Student: The target is a tail terminator from Gammaproteobacteria.

Target sequence: MNILSEARKALIARLEMITVANGYRTDAGTNVRSGWLNEVLASSKTALPLIVVSKAKGLDPEPGAGVIKTFCGFNIIGAVQAGVDDYEDALDDLELDILRCVGPVIGAHIRWAPPGVCGLSLGPAEQFPPGAGEPAASVLVPVYLHAVVRTET

Starting minibinder: SDEDKLKRKIGEKYEEMMEDLAKEVKEKGLSPSEGQDVYDEKKVKFIPWAIQEVVKFQEEEEN

Tutor: All structures and outcomes here come from computed predictions, not from measurements of binding.

Student: The first design makes Phe57Gln in the binder's second helix, where the ring rests against target Ser44. What happens?

Tutor: Predicted affinity is about the same, so the starting design remains the template, the best so far on which new substitutions are made. Gln57 has no steady contact with the target, which suggests that the ring's contact with a small, polar loop residue contributes little.

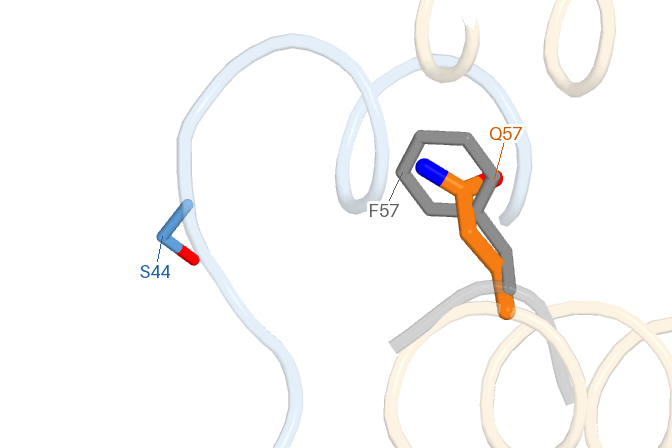
Phe57Gln beside target Ser44, with the old side chain in gray, the new one in orange and the target in blue. Only one of the repeated predictions is pictured each time, with dashes for its possible hydrogen bonds; the description keeps to bonds found in a majority of the models.

Student: What about Glu3Asp with Gln58Met? Binder Glu3 touches target Ser44 and hydrogen-bonds to its backbone. Binder Gln58 lies against target Lys45 and Thr46, bonding to the latter's backbone.

Tutor: This design scores below the template and is dropped. Neither new residue can be placed reliably. Aspartate has a shorter reach and methionine lacks glutamine's amide, so both could lose hydrogen bonds to this target loop, but their effects cannot be separated.

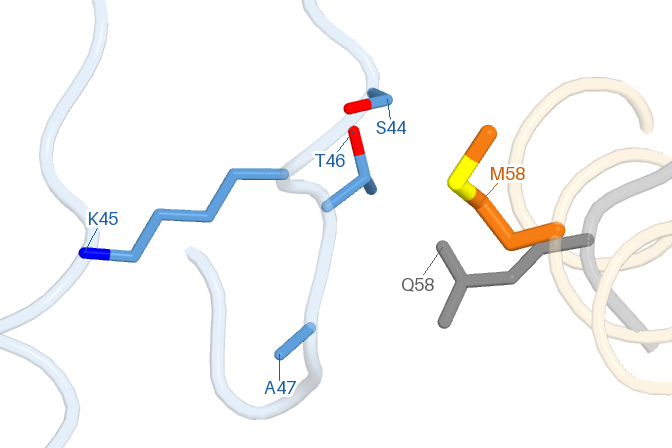
Gln58Met near target Ser44, Lys45, Thr46 and Ala47.

Student: In the binder's first helix, Tyr14 leans on target Trp36. How does Tyr14Ile fare?

Tutor: It scores about level with the template, which keeps its tyrosine. Ile14 meets target Leu37 instead, while binder Ile10 loses that leucine and binder Val44 loses target Phe128. One hydrophobic contact on this target helix may be standing in for another.

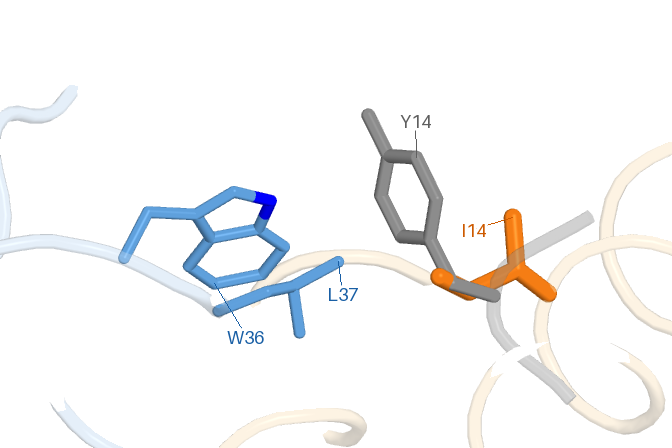
Tyr14Ile with target Trp36 and Leu37.

Student: Binder Glu59, late in the second helix, hydrogen-bonds to target Gln81 and touches target Pro135. What does Glu59Gln do?

Tutor: It leaves predicted affinity essentially unchanged and is not kept. Gln59 still touches the proline but loses the hydrogen bond, so neither that bond nor the negative charge appears essential.

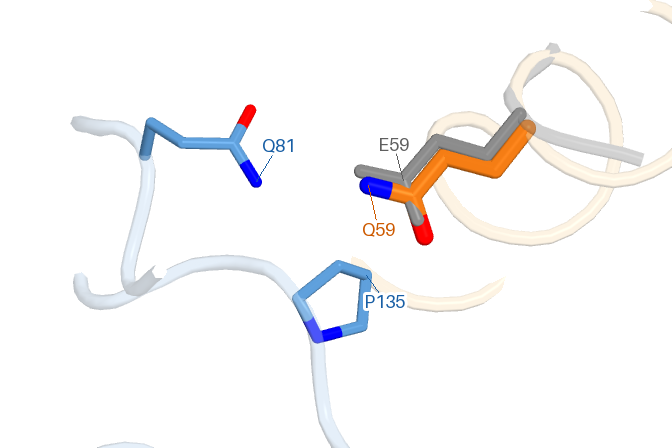
Glu59Gln with target Gln81 and Pro135.

Student: Next come Ile51Ala and Phe57Tyr. Binder Ile51 sits on target Leu50 and Ala79, and binder Phe57 on target Ser44.

Tutor: Predicted affinity is lower, and the template stays. The modelled placement of both new residues is uncertain. Alanine probably leaves a gap over the hydrophobic strand residues that isoleucine covers. The earlier tolerance of glutamine at binder position 57 also points toward Ile51Ala, though it does not rule out an effect of tyrosine.

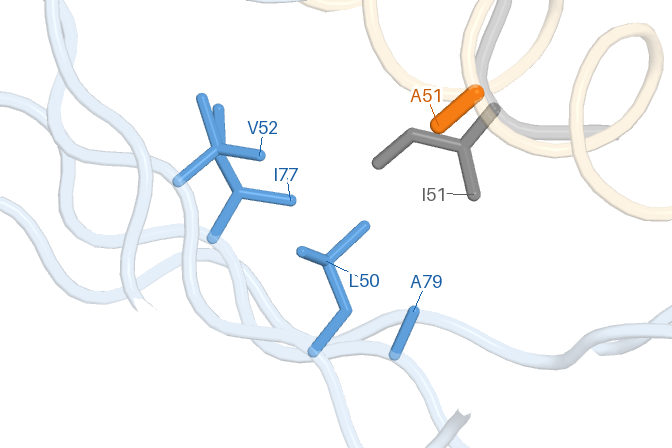
Ile51Ala laid onto the template's pose, with target Leu50, Val52, Ile77 and Ala79.

Student: And Tyr39Phe, in the binder's second helix? That tyrosine only grazes target Trp36.

Tutor: There is no appreciable change in predicted affinity, so Tyr39 stays. Phe39 makes no lasting target contact, and the missing hydroxyl seems to matter little at this edge of the interface.

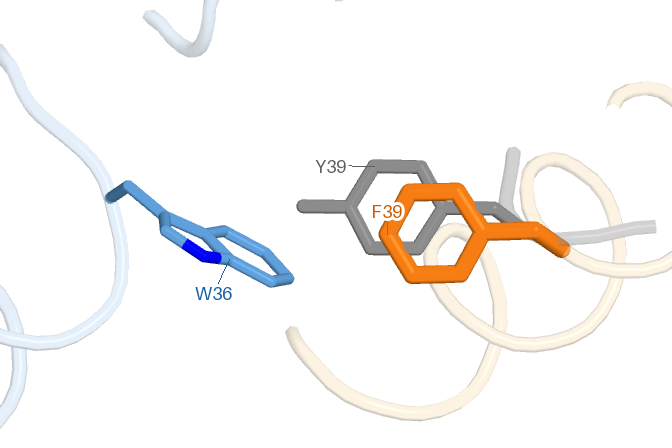
Tyr39Phe near target Trp36.

Student: Pro48His and Gln52Asn come together in the same helix. Binder Pro48 contacts target Phe128 and Ser138. Binder Gln52 contacts target Glu134 and Ala136, with a hydrogen bond to the alanine's backbone. What is the result?

Tutor: The design scores far above the template and replaces it. His48 keeps proline's partners, adds target Ala137, and hydrogen-bonds to target Glu134 and Ser138. Asn52 retains glutamine's contacts, adds target Pro135 and also bonds to Glu134.

Farther away, binder Ser33 and Asp37 gain contacts with target Lys57, and binder Asp40 with target Ala56. Binder Ile10, Lys56 and Glu59 lose their packing against target Leu37, Glu134 and Pro135, respectively. Proline lacks the backbone NH that a helix uses for hydrogen bonding, so its removal may let the helix settle better along the target. The new polar bonds may help too, and neither substitution can take the credit alone.

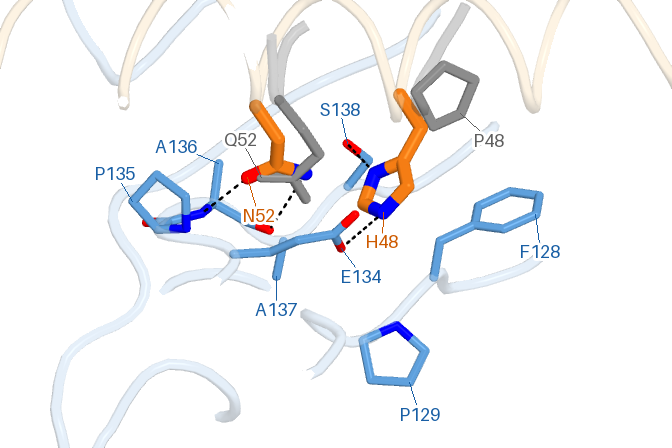
Pro48His and Gln52Asn with target Phe128 and the stretch from Glu134 to Ser138.

Student: On this new template, binder Val55 touches target Leu48 and Pro135. How does Val55Leu compare?

Tutor: The two score about alike, and valine is retained. Leu55 holds both contacts and reaches target Thr46, but binder Glu3 stops packing against target Ser44 and binder Glu59 loses its bond to target Gln81. There seems to be room for a larger hydrophobic side chain, without a net benefit.

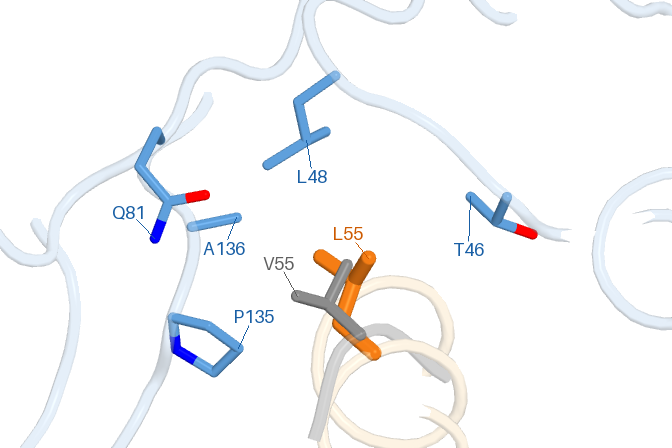
Val55Leu among target Thr46, Leu48, Gln81 and Pro135.

Student: What of Tyr14Glu with Ile47Phe? Binder Tyr14 now rests on target Leu37, and binder Ile47 on target Trp36 and Ile77.

Tutor: Predicted affinity is far lower, so both are discarded. Glu14 hardly reaches the leucine. Phe47 keeps target Ile77 but trades Trp36 for target Val40 and Val52, and binder Glu3 loses its packing on target Ser44. A charge beside a hydrophobic patch could be costly, as could a rigid ring in a space suited to isoleucine. Either or both may be responsible.

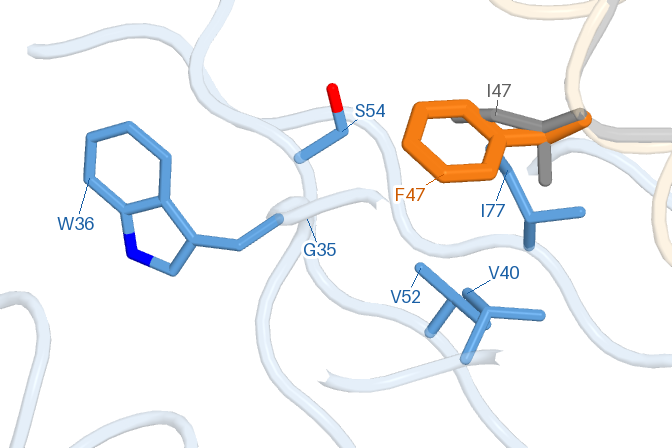
Ile47Phe among target Trp36, Val40, Val52 and Ile77.

Student: Another design pairs Asp40Pro with Val44Leu. Binder Asp40 touches target Ala56 and bonds to the backbone of target Lys57. Binder Val44 nestles among target Asn75, Ile77, Phe128 and Leu140.

Tutor: That one scores far below the template and is set aside. Pro40 has no stable target contact, and Leu44 keeps only target Leu140. Binder Ser33 also loses its hydrogen bonds to target Lys57, and binder Asp37 its packing there. Proline may distort the helix as well as removing a bond, and leucine may fit poorly in valine's niche, but their shares are unknown.

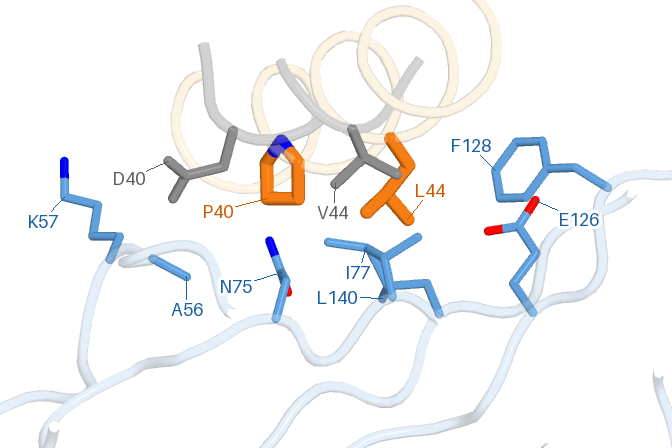
Asp40Pro and Val44Leu with target Ala56, Lys57, Asn75, Ile77, Phe128 and Leu140.

Student: Near the binder's N-terminus, Glu3 touches and hydrogen-bonds to target Ser44, while Lys7 lies against target Leu41. What follows from Glu3Leu with Lys7Ile?

Tutor: Predicted affinity holds roughly steady, and the template is unchanged. Leu3 has no consistent partner, while Ile7 keeps the contact with target Leu41. The bond from binder Glu3 looks dispensable here, unless Ile7 compensates for it.

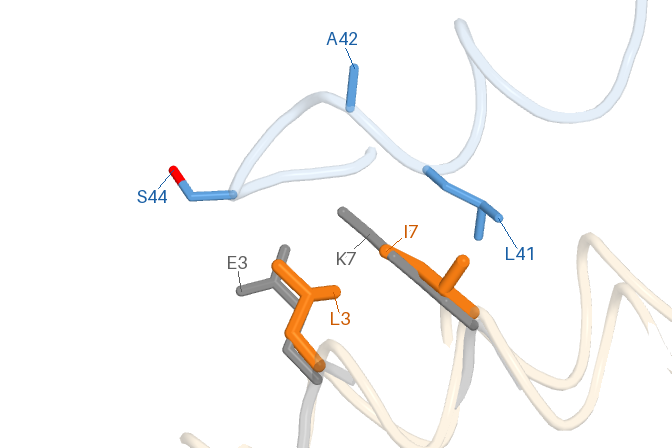
Glu3Leu and Lys7Ile beside target Leu41, Ala42 and Ser44.

Student: How about Leu6Met with Glu59Gln? Binder Leu6 just brushes target Ser44, and binder Glu59 bonds to target Gln81.

Tutor: The pair scores on a par with the template and is not carried forward. Met6 stays as marginal as the leucine, and Gln59 exchanges the hydrogen bond for contact with target Pro135. Again, that bond appears to add little.

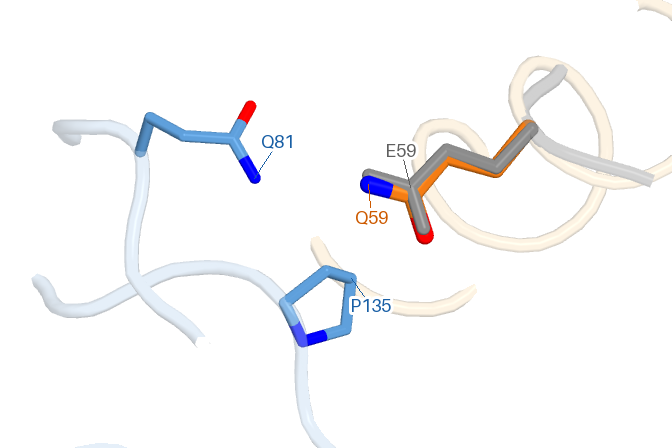
Glu59Gln alongside target Gln81 and Pro135.

Student: Binder His48 touches target Phe128, Ala137 and Ser138, and hydrogen-bonds to target Glu134 and Ser138. What does His48Met give?

Tutor: Predicted affinity is higher, and this design becomes the template. Met48 gives up the hydrogen bonds and lies against target Ile77, Phe128 and Ser138. Binder Val44 loses target Phe128, and binder Asn52 no longer packs against target Ala136, though it still bonds to that backbone.

Because this substitution comes alone, the gain belongs to it. Methionine suits a helix, and its flexible, nonpolar chain reaches target Ile77, which neither proline nor histidine does. Covering this hydrophobic surface is probably worth more than histidine's polar bonds.

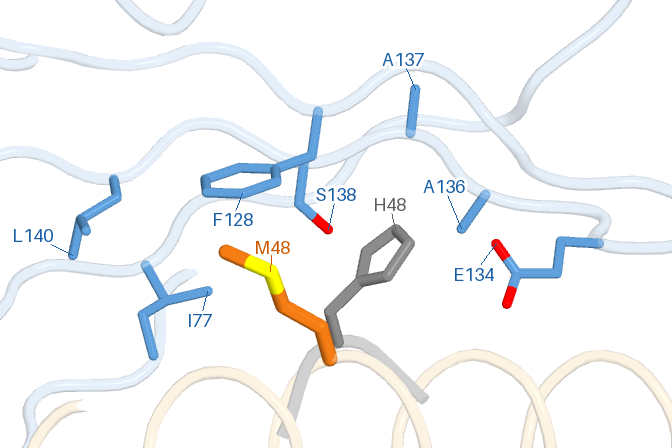
His48Met with target Ile77, Phe128, Glu134, Ala137 and Ser138.

Student: Glu61, near the binder's C-terminus, has no steady partner on the target. Does Glu61Gln change anything?

Tutor: Predicted affinity stays about where it is, and Glu61 remains. Gln61 finds no partner either. Binder Lys7 loses target Leu41 and binder Ile47 loses target Trp36, but the contacts do not explain why those losses carry no evident cost.

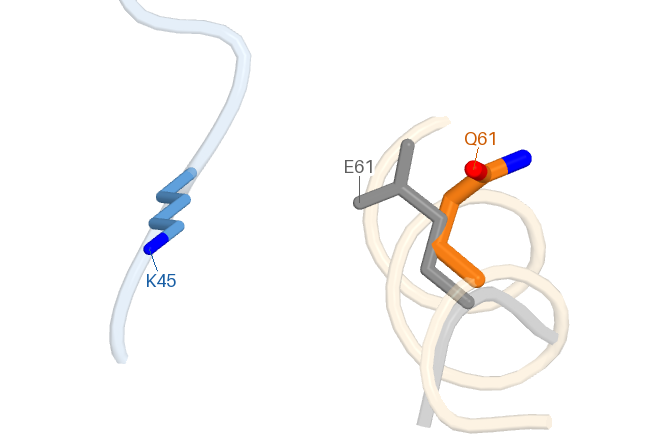
Glu61Gln with target Lys45.

Student: And Val25Ile? That valine, in the binder's first helix, makes no regular target contact.

Tutor: It scores much like the template and is not adopted. Ile25 also sits away from the target, so the extra carbon presumably has nothing to add to the interface.

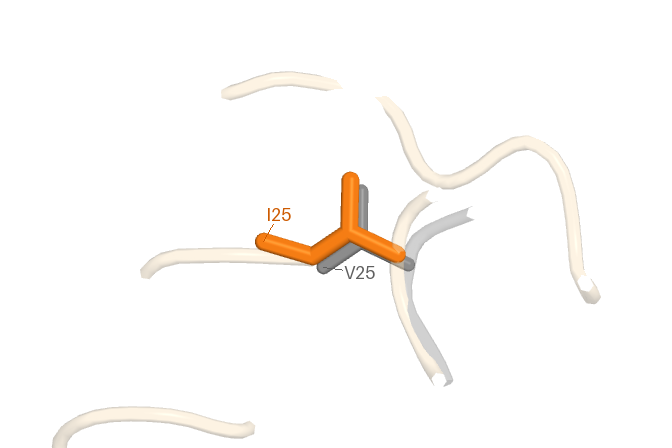
Val25Ile, with no target residue near enough to be drawn.

Student: Binder Lys43, in the second helix, hydrogen-bonds to the backbone of target Lys55. How does Lys43His do?

Tutor: Predicted affinity is similar, so the template keeps lysine. His43 bonds to target Ser54 instead, plausibly an even exchange of polar contacts along one strand.

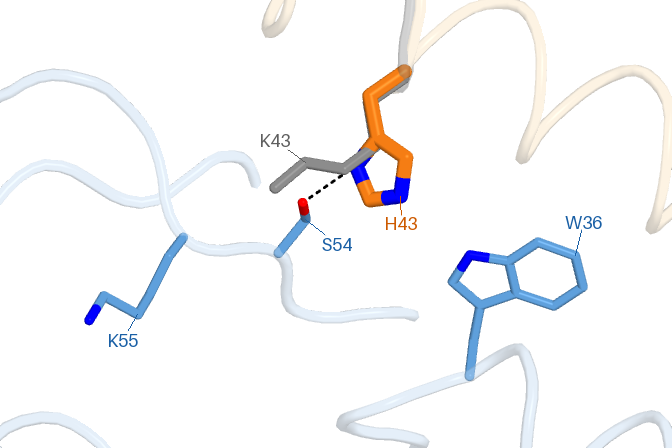
Lys43His near target Trp36, Ser54 and Lys55.

Student: Which design is best overall?

Tutor: The one carrying Pro48Met and Gln52Asn relative to the start. It scores far above the starting design, and its interface is predicted with confidence.

Final sequence: SDEDKLKRKIGEKYEEMMEDLAKEVKEKGLSPSEGQDVYDEKKVKFIMWAINEVVKFQEEEEN

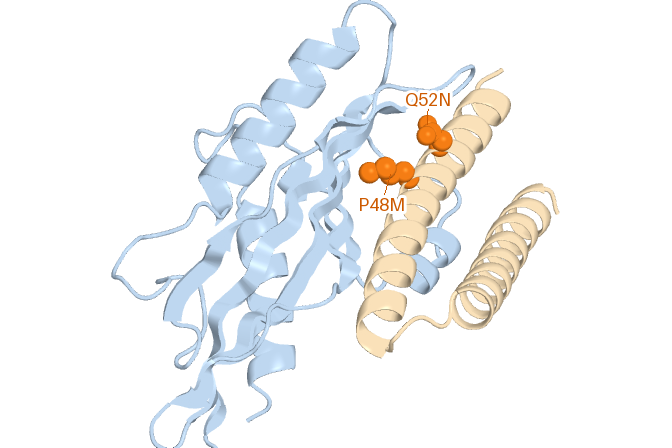
The final complex, with the target in pale blue, the binder in pale orange and the Pro48Met and Gln52Asn side chains as orange spheres.

Student: So what does this target want from a binder?

Tutor: The predictions favor a helix that lays nonpolar side chains across the target's strands, at Leu50, Val52, Ile77, Ala79, Phe128 and Leu140. Binder Val44, Ile47, Met48 and Ile51 supply them. The clearest evidence is for flexible methionine at 48. Branched aliphatic residues look suitable at 44, 47 and 51, although their replacements come only in pairs with other substitutions.

Around that core, the favored design has polar side chains bonding to target loops: binder Asn52 to target Glu134 and Ala136, binder Ser33, Asp37 and Asp40 to target Lys57, and binder Gln58 to target Thr46. Binder position 14 accepts tyrosine or isoleucine, and 55 valine or leucine, while 6, 7, 25, 39, 43, 59 and 61 tolerate the substitutions tried.

With the same caution about pairs, the predictions argue against proline within the contacting helix, extra bulk at binder 44 or 47, a small residue at 51, a negative charge at 14, and loss of the hydrogen-bonding amide at 58.